Tuning a nanobody against a fungal gluconokinase

The nanobody covers a patch of helices and loops on gluconokinase from Dothideomycetidae. This surface combines acidic side chains, a nonpolar stretch of helix and a loop whose backbone is open to hydrogen bonding. All structures and outcomes here are computed predictions that no experiment has checked.

Target sequence: MAAPQAPVADSIAPKNNYTGEKKQLKPTRHRHVWYVTGPAGCGKTTVASFIAGRYSVPYLEGDTFHPPANISKMAAGHPLTDSDRWDWLARVRDAAVNTLSSTSSSSSAPTDGADPISTTSIDPPTHSASSTQASSHDPSSMDGTATPQAVVVTCSGLKKSYRDVLRSVPSGSGIKVHFVYLSLPEEVLYQRVRERVGHYMKESMVRSQIEVLEVPGQDEGDVVSVEAKEKKEVVEGEVREGFERAMAQDEM

Starting nanobody: QLQLVESGGGLVQAGGSMRLSCAASGFIYSYVFGWHRQAPGKQRELVAKIVYGSTSYDDSVKGRFTISRDNTKNTVYLQMNSLKVEDTAVYYCAAEFYSTEGFTTYWGQGTQVTVSS

The predicted pose of the binder on its target:
Amino acid sequence: MAAPQAPVADSIAPKNNYTGEKKQLKPTRHRHVWYVTGPAGCGKTTVASFIAGRYSVPYLEGDTFHPPANISKMAAGHPLTDSDRWDWLARVRDAAVNTLSSTSSSSSAPTDGADPISTTSIDPPTHSASSTQASSHDPSSMDGTATPQAVVVTCSGLKKSYRDVLRSVPSGSGIKVHFVYLSLPEEVLYQRVRERVGHYMKESMVRSQIEVLEVPGQDEGDVVSVEAKEKKEVVEGEVREGFERAMAQDEM
Amino acid sequence: QLQLVESGGGLVQAGGSMRLSCAASGFIYSYVFGWHRQAPGKQRELVAKIVYGSTSYDDSVKGRFTISRDNTKNTVYLQMNSLKVEDTAVYYCAAEFYSTEGFTTYWGQGTQVTVSS
């Protein structure tokens, strides 16, 4: 039995309705993963859509990378445990890294936690060109398929240990990891969750997230903290300033 | 916003077969899908559900209906065999996106199935 294949970045990105000013990123020394984090209701999707739209970078919804067992558990009404989250978080990280890699499927031996059988159920033989090469490709092909300089990913990332999994990119990959942490007062979180159209979440789930939240501190130097209570334009301005500052520090 | 469009409904004689399709506007891999139906004067009811490769059915359709999905075409199907007059209803496709923050449900507009005796 073949596990369903995780979606690729471009095929799972929601249509982005961003209509504001765009800015082309200058070349940078590294490629960048930007996680937008915080508890339910803090505005992760809005901020991620802003980043993806303004800078023309891919957007991954982290919850699309749950293994099937997690989806089945949640669909049956059961909460996920920490042990359910480790595989999921690794899948999110790997999807972000893959989005920033050249098109070669590289790597020597991903973990054995990957799909145990790349059966022909998905066309894995054609897509997995038998580990040909990968090492140093020319991503600047003139056909317009250049690898993106950054990717934005939504993921609640409530504990430092979860963020540490997201940080754990391959050594020598040339990738830097950043977090945009969105903070909100508890009562605003409840209000926003109640107002979502077509969405279900119990107040106890919001409270649970607040109780387990480990707010990023001084020991996490890769975090841009934003007070998300402010008006949309103010929040987006703070996100823009933090994002552009971090990227400018890495310009060639 | 995932958009869902059902097709394949219509008029069919009792004992006949029909296949409904639900085309999604985006990649469906991470979604849980269900077919629901609503007969005149009745409440909408879940008929079939698919969670990756695991399927479940209402007792009234077991052995006659089969839900399936094709991720490469972003489409979910309901194959309906041995149709009965009581299967007459508007059939709706529903997609549920689960996250650690709860879930969101997306609905199609529905397609009419009429089974004549």
């Amino acid at each position: 039995m073949a596990a369903p294949q995780a979606p690729v970045a471009d095929s799972i990105a929601p249509k982005n309705n961003y209509t504001g000013e765009k800015k082309q990123l200058k070349p940078t020394r590294h490629r960048h993963v930007w996680y937008v984090t915080g508890p339910a209701g803090c505005g992760k999707t809005t901020v991620a859509s802003f980043i993806a739209g303004r800078y023309s970078v891919p957007y991954l919804e982290g919850d699309t990378f749950h293994p099937p067992a997690n989806i089945s558990k949640m669909a049956a009404g059961h909460p996920l445990t920490d042990s359910d989250r480790w595989d999921w978080l690794a899948r999110v990280r790997d999807a972000a890294v893959n989005t920033l890699s050249s098109t070669s499927s590289s790597s020597s031996a991903p973990t054995d936690g990957a799909d145990p059988i790349s059966t022909t159920s998905i066309d894995p033989p054609t897509h997995s060109a038998s580990s040909t090469q990968a090492s140093s490709h020319d991503p600047s092909s003139m056909d317009g398929t250049a690898t993106p300089q950054a990717v934005v990913v939504t993921c609640s990332g409530l504990k430092k240990s979860y963020r540490d999994v997201l940080r754990s990119v391959p050594s020598g990959s040339g990738i830097k990891v950043h977090f945009v942490y969105l903070s909100l007062p508890e009562e605003v979180l409840y209000q926003r969750v109640r107002e979502r159209v077509g969405h279900y979440m119990k107040e106890s789930m919001v409270r649970s997230q607040i109780e387990v939240l480990e707010v990023p501190g001084q020991d996490e130097g890769d975090v841009v903290s934003v007070e998300a209570k402010e008006k949309k334009e103010v929040v987006e301005g703070e996100v823009r300033e933090g994002f552009e500052r971090a990227m400018a520090q890495d310009e060639m | 916003q995932l958009q869902l469009v059902e097709s394949g409904g219509g008029l069919v004689q009792a004992g006949g077969s029909m296949r409904l399709s639900c085309a999604a506007s985006g990649f469906i891999y991470s979604y849980v899908f269900g077919w629901h139906r609503q007969a005149p004067g009745k409440q909408r009811e879940l008929v079939a559900k698919i969670v990756y490769g695991s399927t479940s059915y209402d007792d009234s359709v077991k052995g006659r209906f089969t839900i399936s999905r094709d991720n490469t075409k972003n489409t979910v199907y309901l194959q309906m065999n041995s149709l009965k007059v009581e299967d007459t209803a508007v059939y709706y496709c529903a997609a549920e996106f689960y996250s650690t923050e709860g879930f969101t449900t997306y609905w199609g507009q529905g397609t009419q199935v009429t089974v004549s005796s």

Residues are numbered sequentially along each chain, without an antibody numbering scheme. The nanobody's CDR1 lies against target P7, I12 and T64, and its CDR2 against target P68, I71 and S72. CDR3 reaches from target E61 and D63 to the target loop at G198 to Y200. Every mutation is in the nanobody, and each variant is built on the best design so far and compared with it.

Variant 1. T104S removes a methyl group from a CDR3 threonine that hydrogen bonds to target H199. Predicted affinity decreases. Serine keeps that bond, but nanobody T100 loses its backbone hydrogen bond to target D63 and its packing against target W88. The branched threonine may help hold the loop in shape, and it stays.

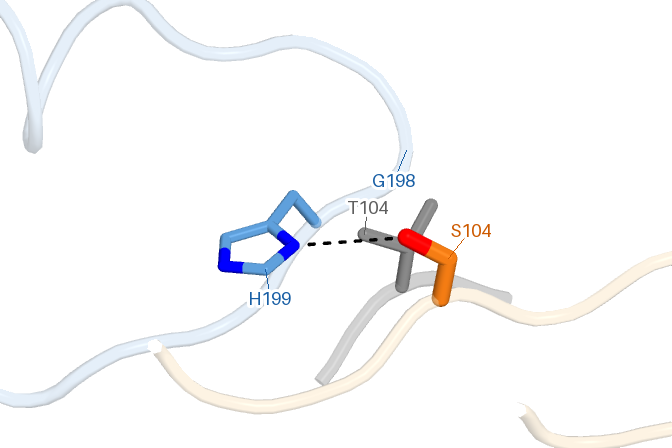
T104S beside target G198 and H199, with the old side chain gray, the new one orange and target residues blue. Throughout, dashed lines are the polar contacts of just the one model drawn; the description keeps to bonds found in a majority of the models.

Variant 2. S99H puts an imidazole ring in place of a small CDR3 side chain resting against target D63. Predicted affinity increases. Histidine hydrogen bonds to D63 and packs against target H199, so it probably helps by bridging two parts of the site. Nanobody Y98 also gains contact with target I71. Nanobody E101 picks up target Q209 but gives up target A40 and a salt bridge to target K44, while nanobody T100 loses its backbone bond to Q209. S99H is carried forward.

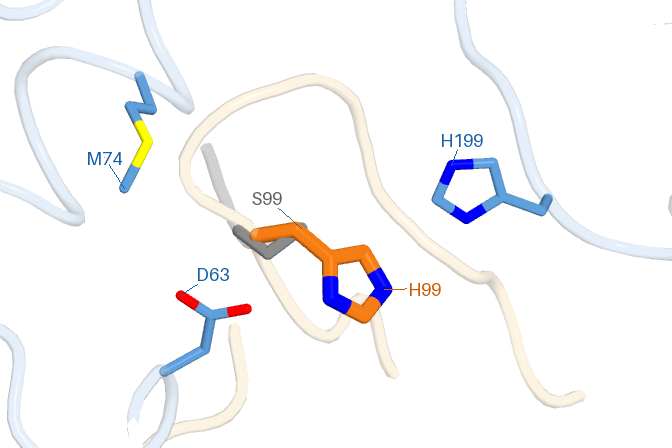
S99H with target D63, M74 and H199.

Variant 3. Y98F and F103L alter two CDR3 aromatics. Y98 lies against target I71, M74 and A75, while F103 packs against target Y200 and shares a backbone hydrogen bond with it. The pair decreases predicted affinity. F98 keeps the tyrosine's contacts, but L103 only grazes target H199 and Y200, and the backbone bond is gone. Losing the ring at 103 is the likelier cause, though neither mutation is tested alone.

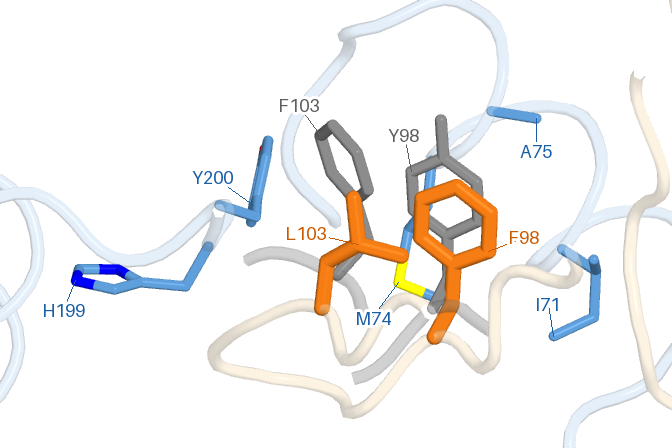
Y98F and F103L with target I71, M74, A75, H199 and Y200.

Variant 4. F97L replaces the CDR3 ring covering target E61, D63 and T64, and F103W enlarges the ring against target Y200. The result is a decrease in predicted affinity. Both new residues keep those partners, but the nanobody shifts, losing packing against target S72 and I71 from V51 and Y98, and the bond from its T104 to target H199. Changes of shape may therefore be felt across the interface.

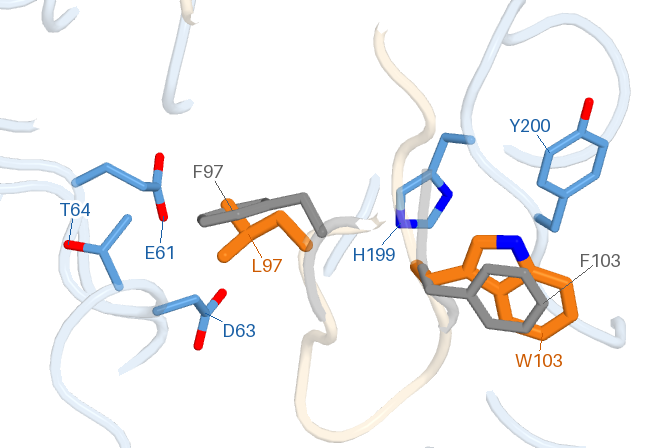
F97L and F103W with target E61, D63, T64, H199 and Y200.

Variant 5. K49E reverses the charge of a CDR2 residue that brushes target A75, while F97V shrinks the side chain over target E61, D63 and T64. Predicted affinity decreases sharply, and the nanobody cannot be placed reliably. Valine may cover too little surface, or extra negative charge may be unwelcome at a partly acidic site.

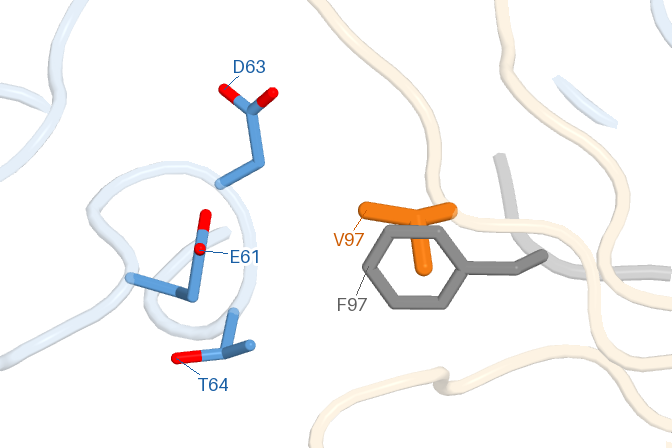
F97V with target E61, D63 and T64.

Variant 6. F97Y adds a hydroxyl to that same ring, and G102N gives a side chain to a CDR3 glycine in light contact with target H199, Y200, M201 and M205. A large decrease in predicted affinity follows. With no dependable binding geometry to inspect, the cause is uncertain. Either addition could crowd the interface, and the loop may need glycine's backbone flexibility.

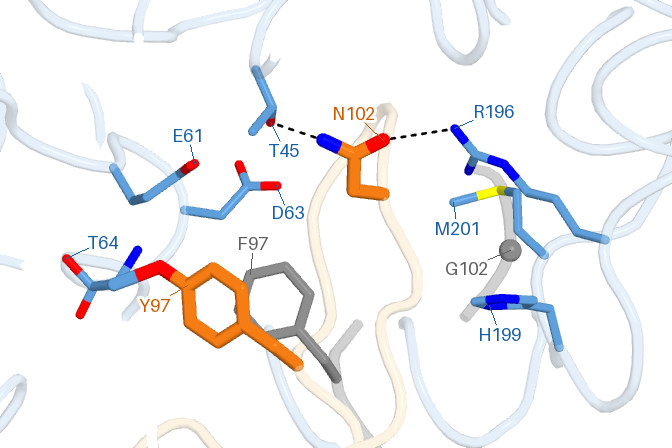
F97Y and G102N with nearby target residues including E61, D63, T64, H199 and M201.

Variant 7. Y29L replaces a CDR1 ring lying against target P4 and P7. It comes with T100S, which trims a CDR3 residue loosely surrounded by target D63, H66, M74, L80, W88 and S156. Together they decrease predicted affinity steeply. S100 hydrogen bonds to D63 through both backbone and side chain, but L29 finds no stable partner. The nanobody moves, and its S30 and T104 lose their bonds to target T64 and H199. The new bonds apparently cannot repay these losses.

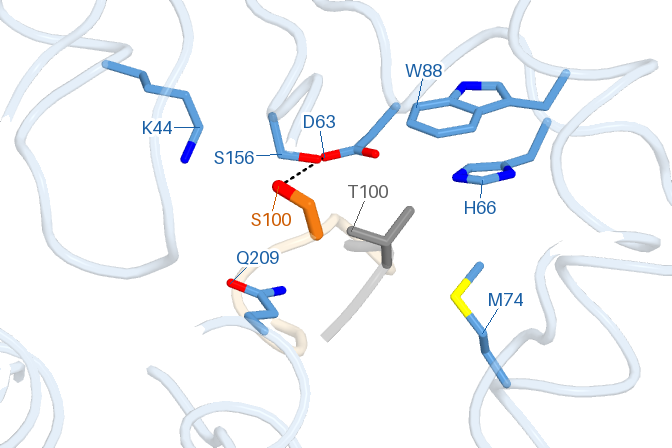
T100S among target residues including D63, H66, W88 and S156.

Variant 8. In CDR1, Y29F removes the hydroxyl from the ring against target P4 and P7, and V32W greatly enlarges a residue that skims target I71 and A75. Predicted affinity decreases greatly, leaving the modelled placement uncertain. Tryptophan may be too bulky here, although this pair cannot separate the two effects.

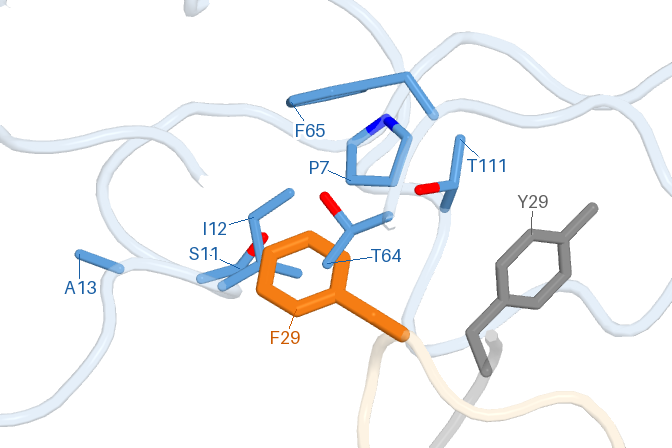
Y29F overlaid on the earlier design's pose, near target residues including P7, I12 and T64.

Variant 9. Y52D puts a short acid in place of the CDR2 ring against target P68 and I71, and F103W again enlarges the ring on target Y200. This combination decreases predicted affinity. W103 holds its contacts, but D52 reaches only P68. In the shifted complex, nanobody V51 and E101 gain contacts with target A75 and S156, while nanobody Y98 and T104 lose theirs with target I71 and H199. Aspartate is plausibly a poor match for the nonpolar helix surface.

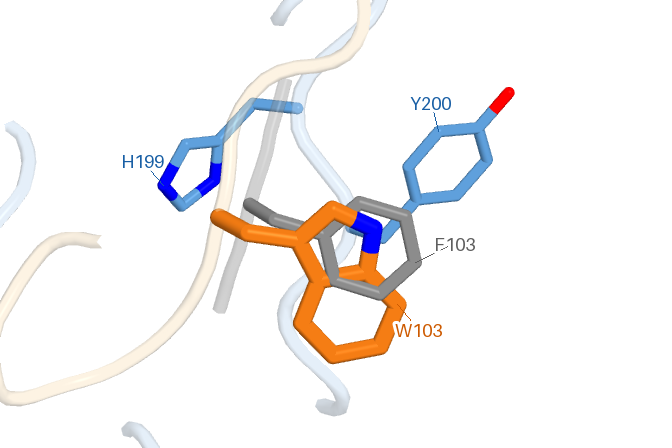
F103W with target H199 and Y200.

Variant 10. K49N removes the CDR2 charge at the edge of target A75, and Y52L swaps the ring on target P68 and I71 for a branched hydrocarbon. Predicted affinity decreases. N49 has no lasting contact, L52 keeps only P68, and the nanobody shifts, with its Y98 also leaving I71. Like aspartate, leucine fails to span both helix residues, suggesting that shape matters as well as hydrophobicity.

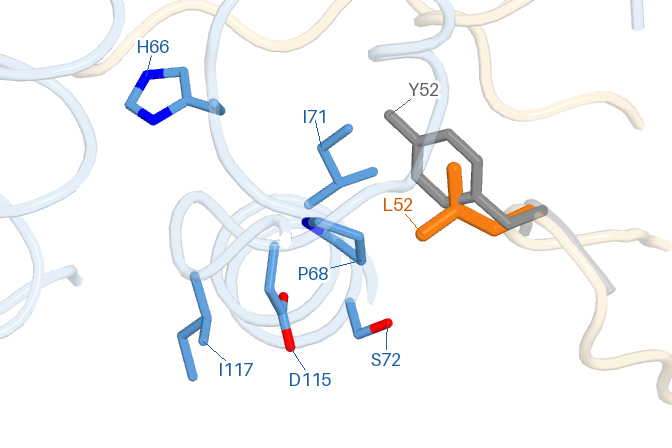
Y52L near target residues including P68, I71 and S72.

Variant 11. Y98N exchanges the CDR3 ring against target I71, M74 and A75 for a small polar amide. The decrease in predicted affinity is large, and no trustworthy arrangement of the complex emerges. This single mutation isolates the importance of position 98, where a broad ring probably serves to bury the target's nonpolar side chains.

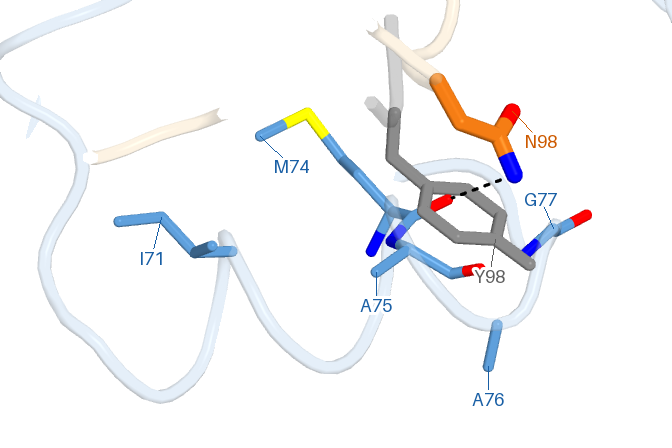
Y98N with target I71, M74, A75, A76 and G77.

Variant 12. Y29F and Y52F remove the hydroxyls from the CDR1 ring on target P4 and P7 and the CDR2 ring on target P68 and I71. The pair increases predicted affinity. F52 keeps both partners and F29 moves to P68, although nanobody Y98 loses I71. Two nonpolar rings around a proline plausibly bury it well, but neither mutation can be credited alone. The result also points to V32W as the likelier problem in variant 8. Both phenylalanines join H99 in the best design so far.

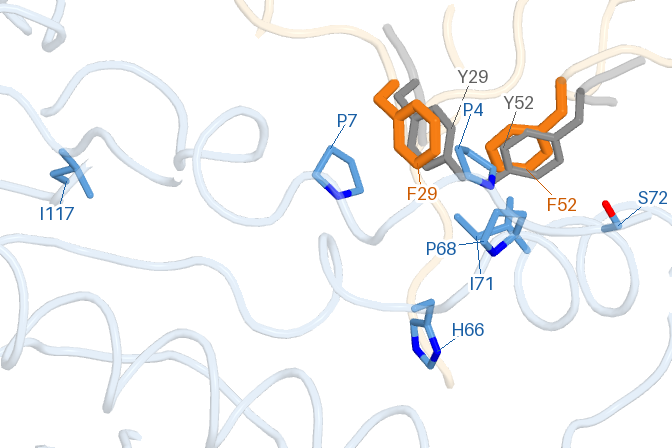
Y29F and Y52F with target residues including P4, P7, P68 and I71.

Variant 13. F97L and F103W return on this new background, changing the rings against target E61, D63 and T64 and against target Y200. Once more, predicted affinity decreases. Both residues still pack against their partners, but W103 lacks the backbone bond to Y200. As the nanobody shifts, its Y31 meets target T64 and its V51 leaves target S72. The original phenylalanine pair seems to seat CDR3 better.

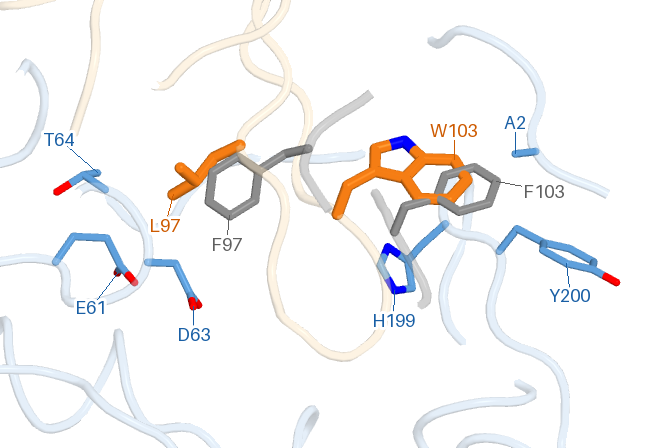
F97L and F103W with target residues including E61, D63, T64 and Y200.

Variant 14. F29D and Y98R put charges in place of the CDR1 ring on target P68 and the CDR3 ring on target M74 and A75. Predicted affinity decreases sharply, and the nanobody's position becomes unclear. Burying charges against nonpolar surfaces is probably costly, and neither mutation is kept.

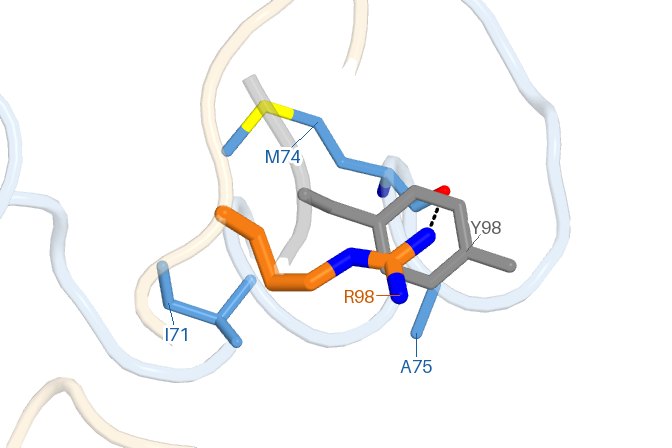
Y98R with target I71, M74 and A75.

The best design overall is variant 12, which carries Y29F, Y52F and S99H. Its predicted affinity is far above that of the start, and its interface is modelled with confidence.

Final nanobody: QLQLVESGGGLVQAGGSMRLSCAASGFIFSYVFGWHRQAPGKQRELVAKIVFGSTSYDDSVKGRFTISRDNTKNTVYLQMNSLKVEDTAVYYCAAEFYHTEGFTTYWGQGTQVTVSS

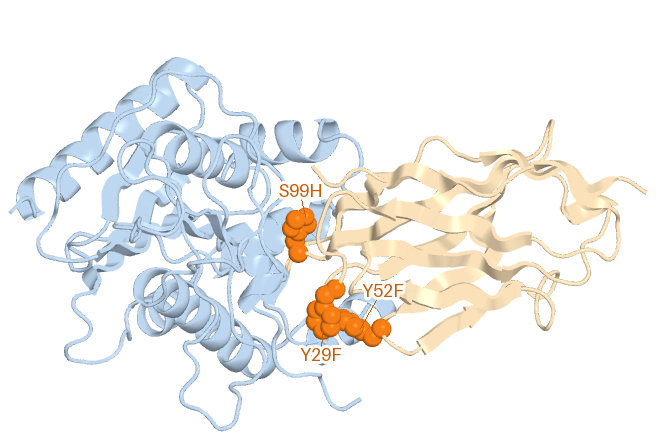
The final complex, with the target pale blue, the nanobody pale orange and side chains that differ from the start as orange spheres.

The predictions favor aromatic rings along the target's nonpolar helix surface: nanobody F29 and F52 around target P68 and I71, and nanobody Y98 on target M74 and A75. They favor histidine at nanobody position 99, linking target D63 and H199. In the rest of CDR3, the best design keeps F97 over target E61, D63 and T64, F103 against target Y200, and threonine at 104, with backbone hydrogen bonds to target G198 and Y200.

The changes to avoid are small polar or charged replacements for the rings, resizing at nanobody positions 97 and 103, and added bulk at its positions 32 and 102, though most of this evidence comes from paired mutations. Even a mutation that keeps or adds a local contact can accompany lower predicted affinity when the rest of the interface loosens.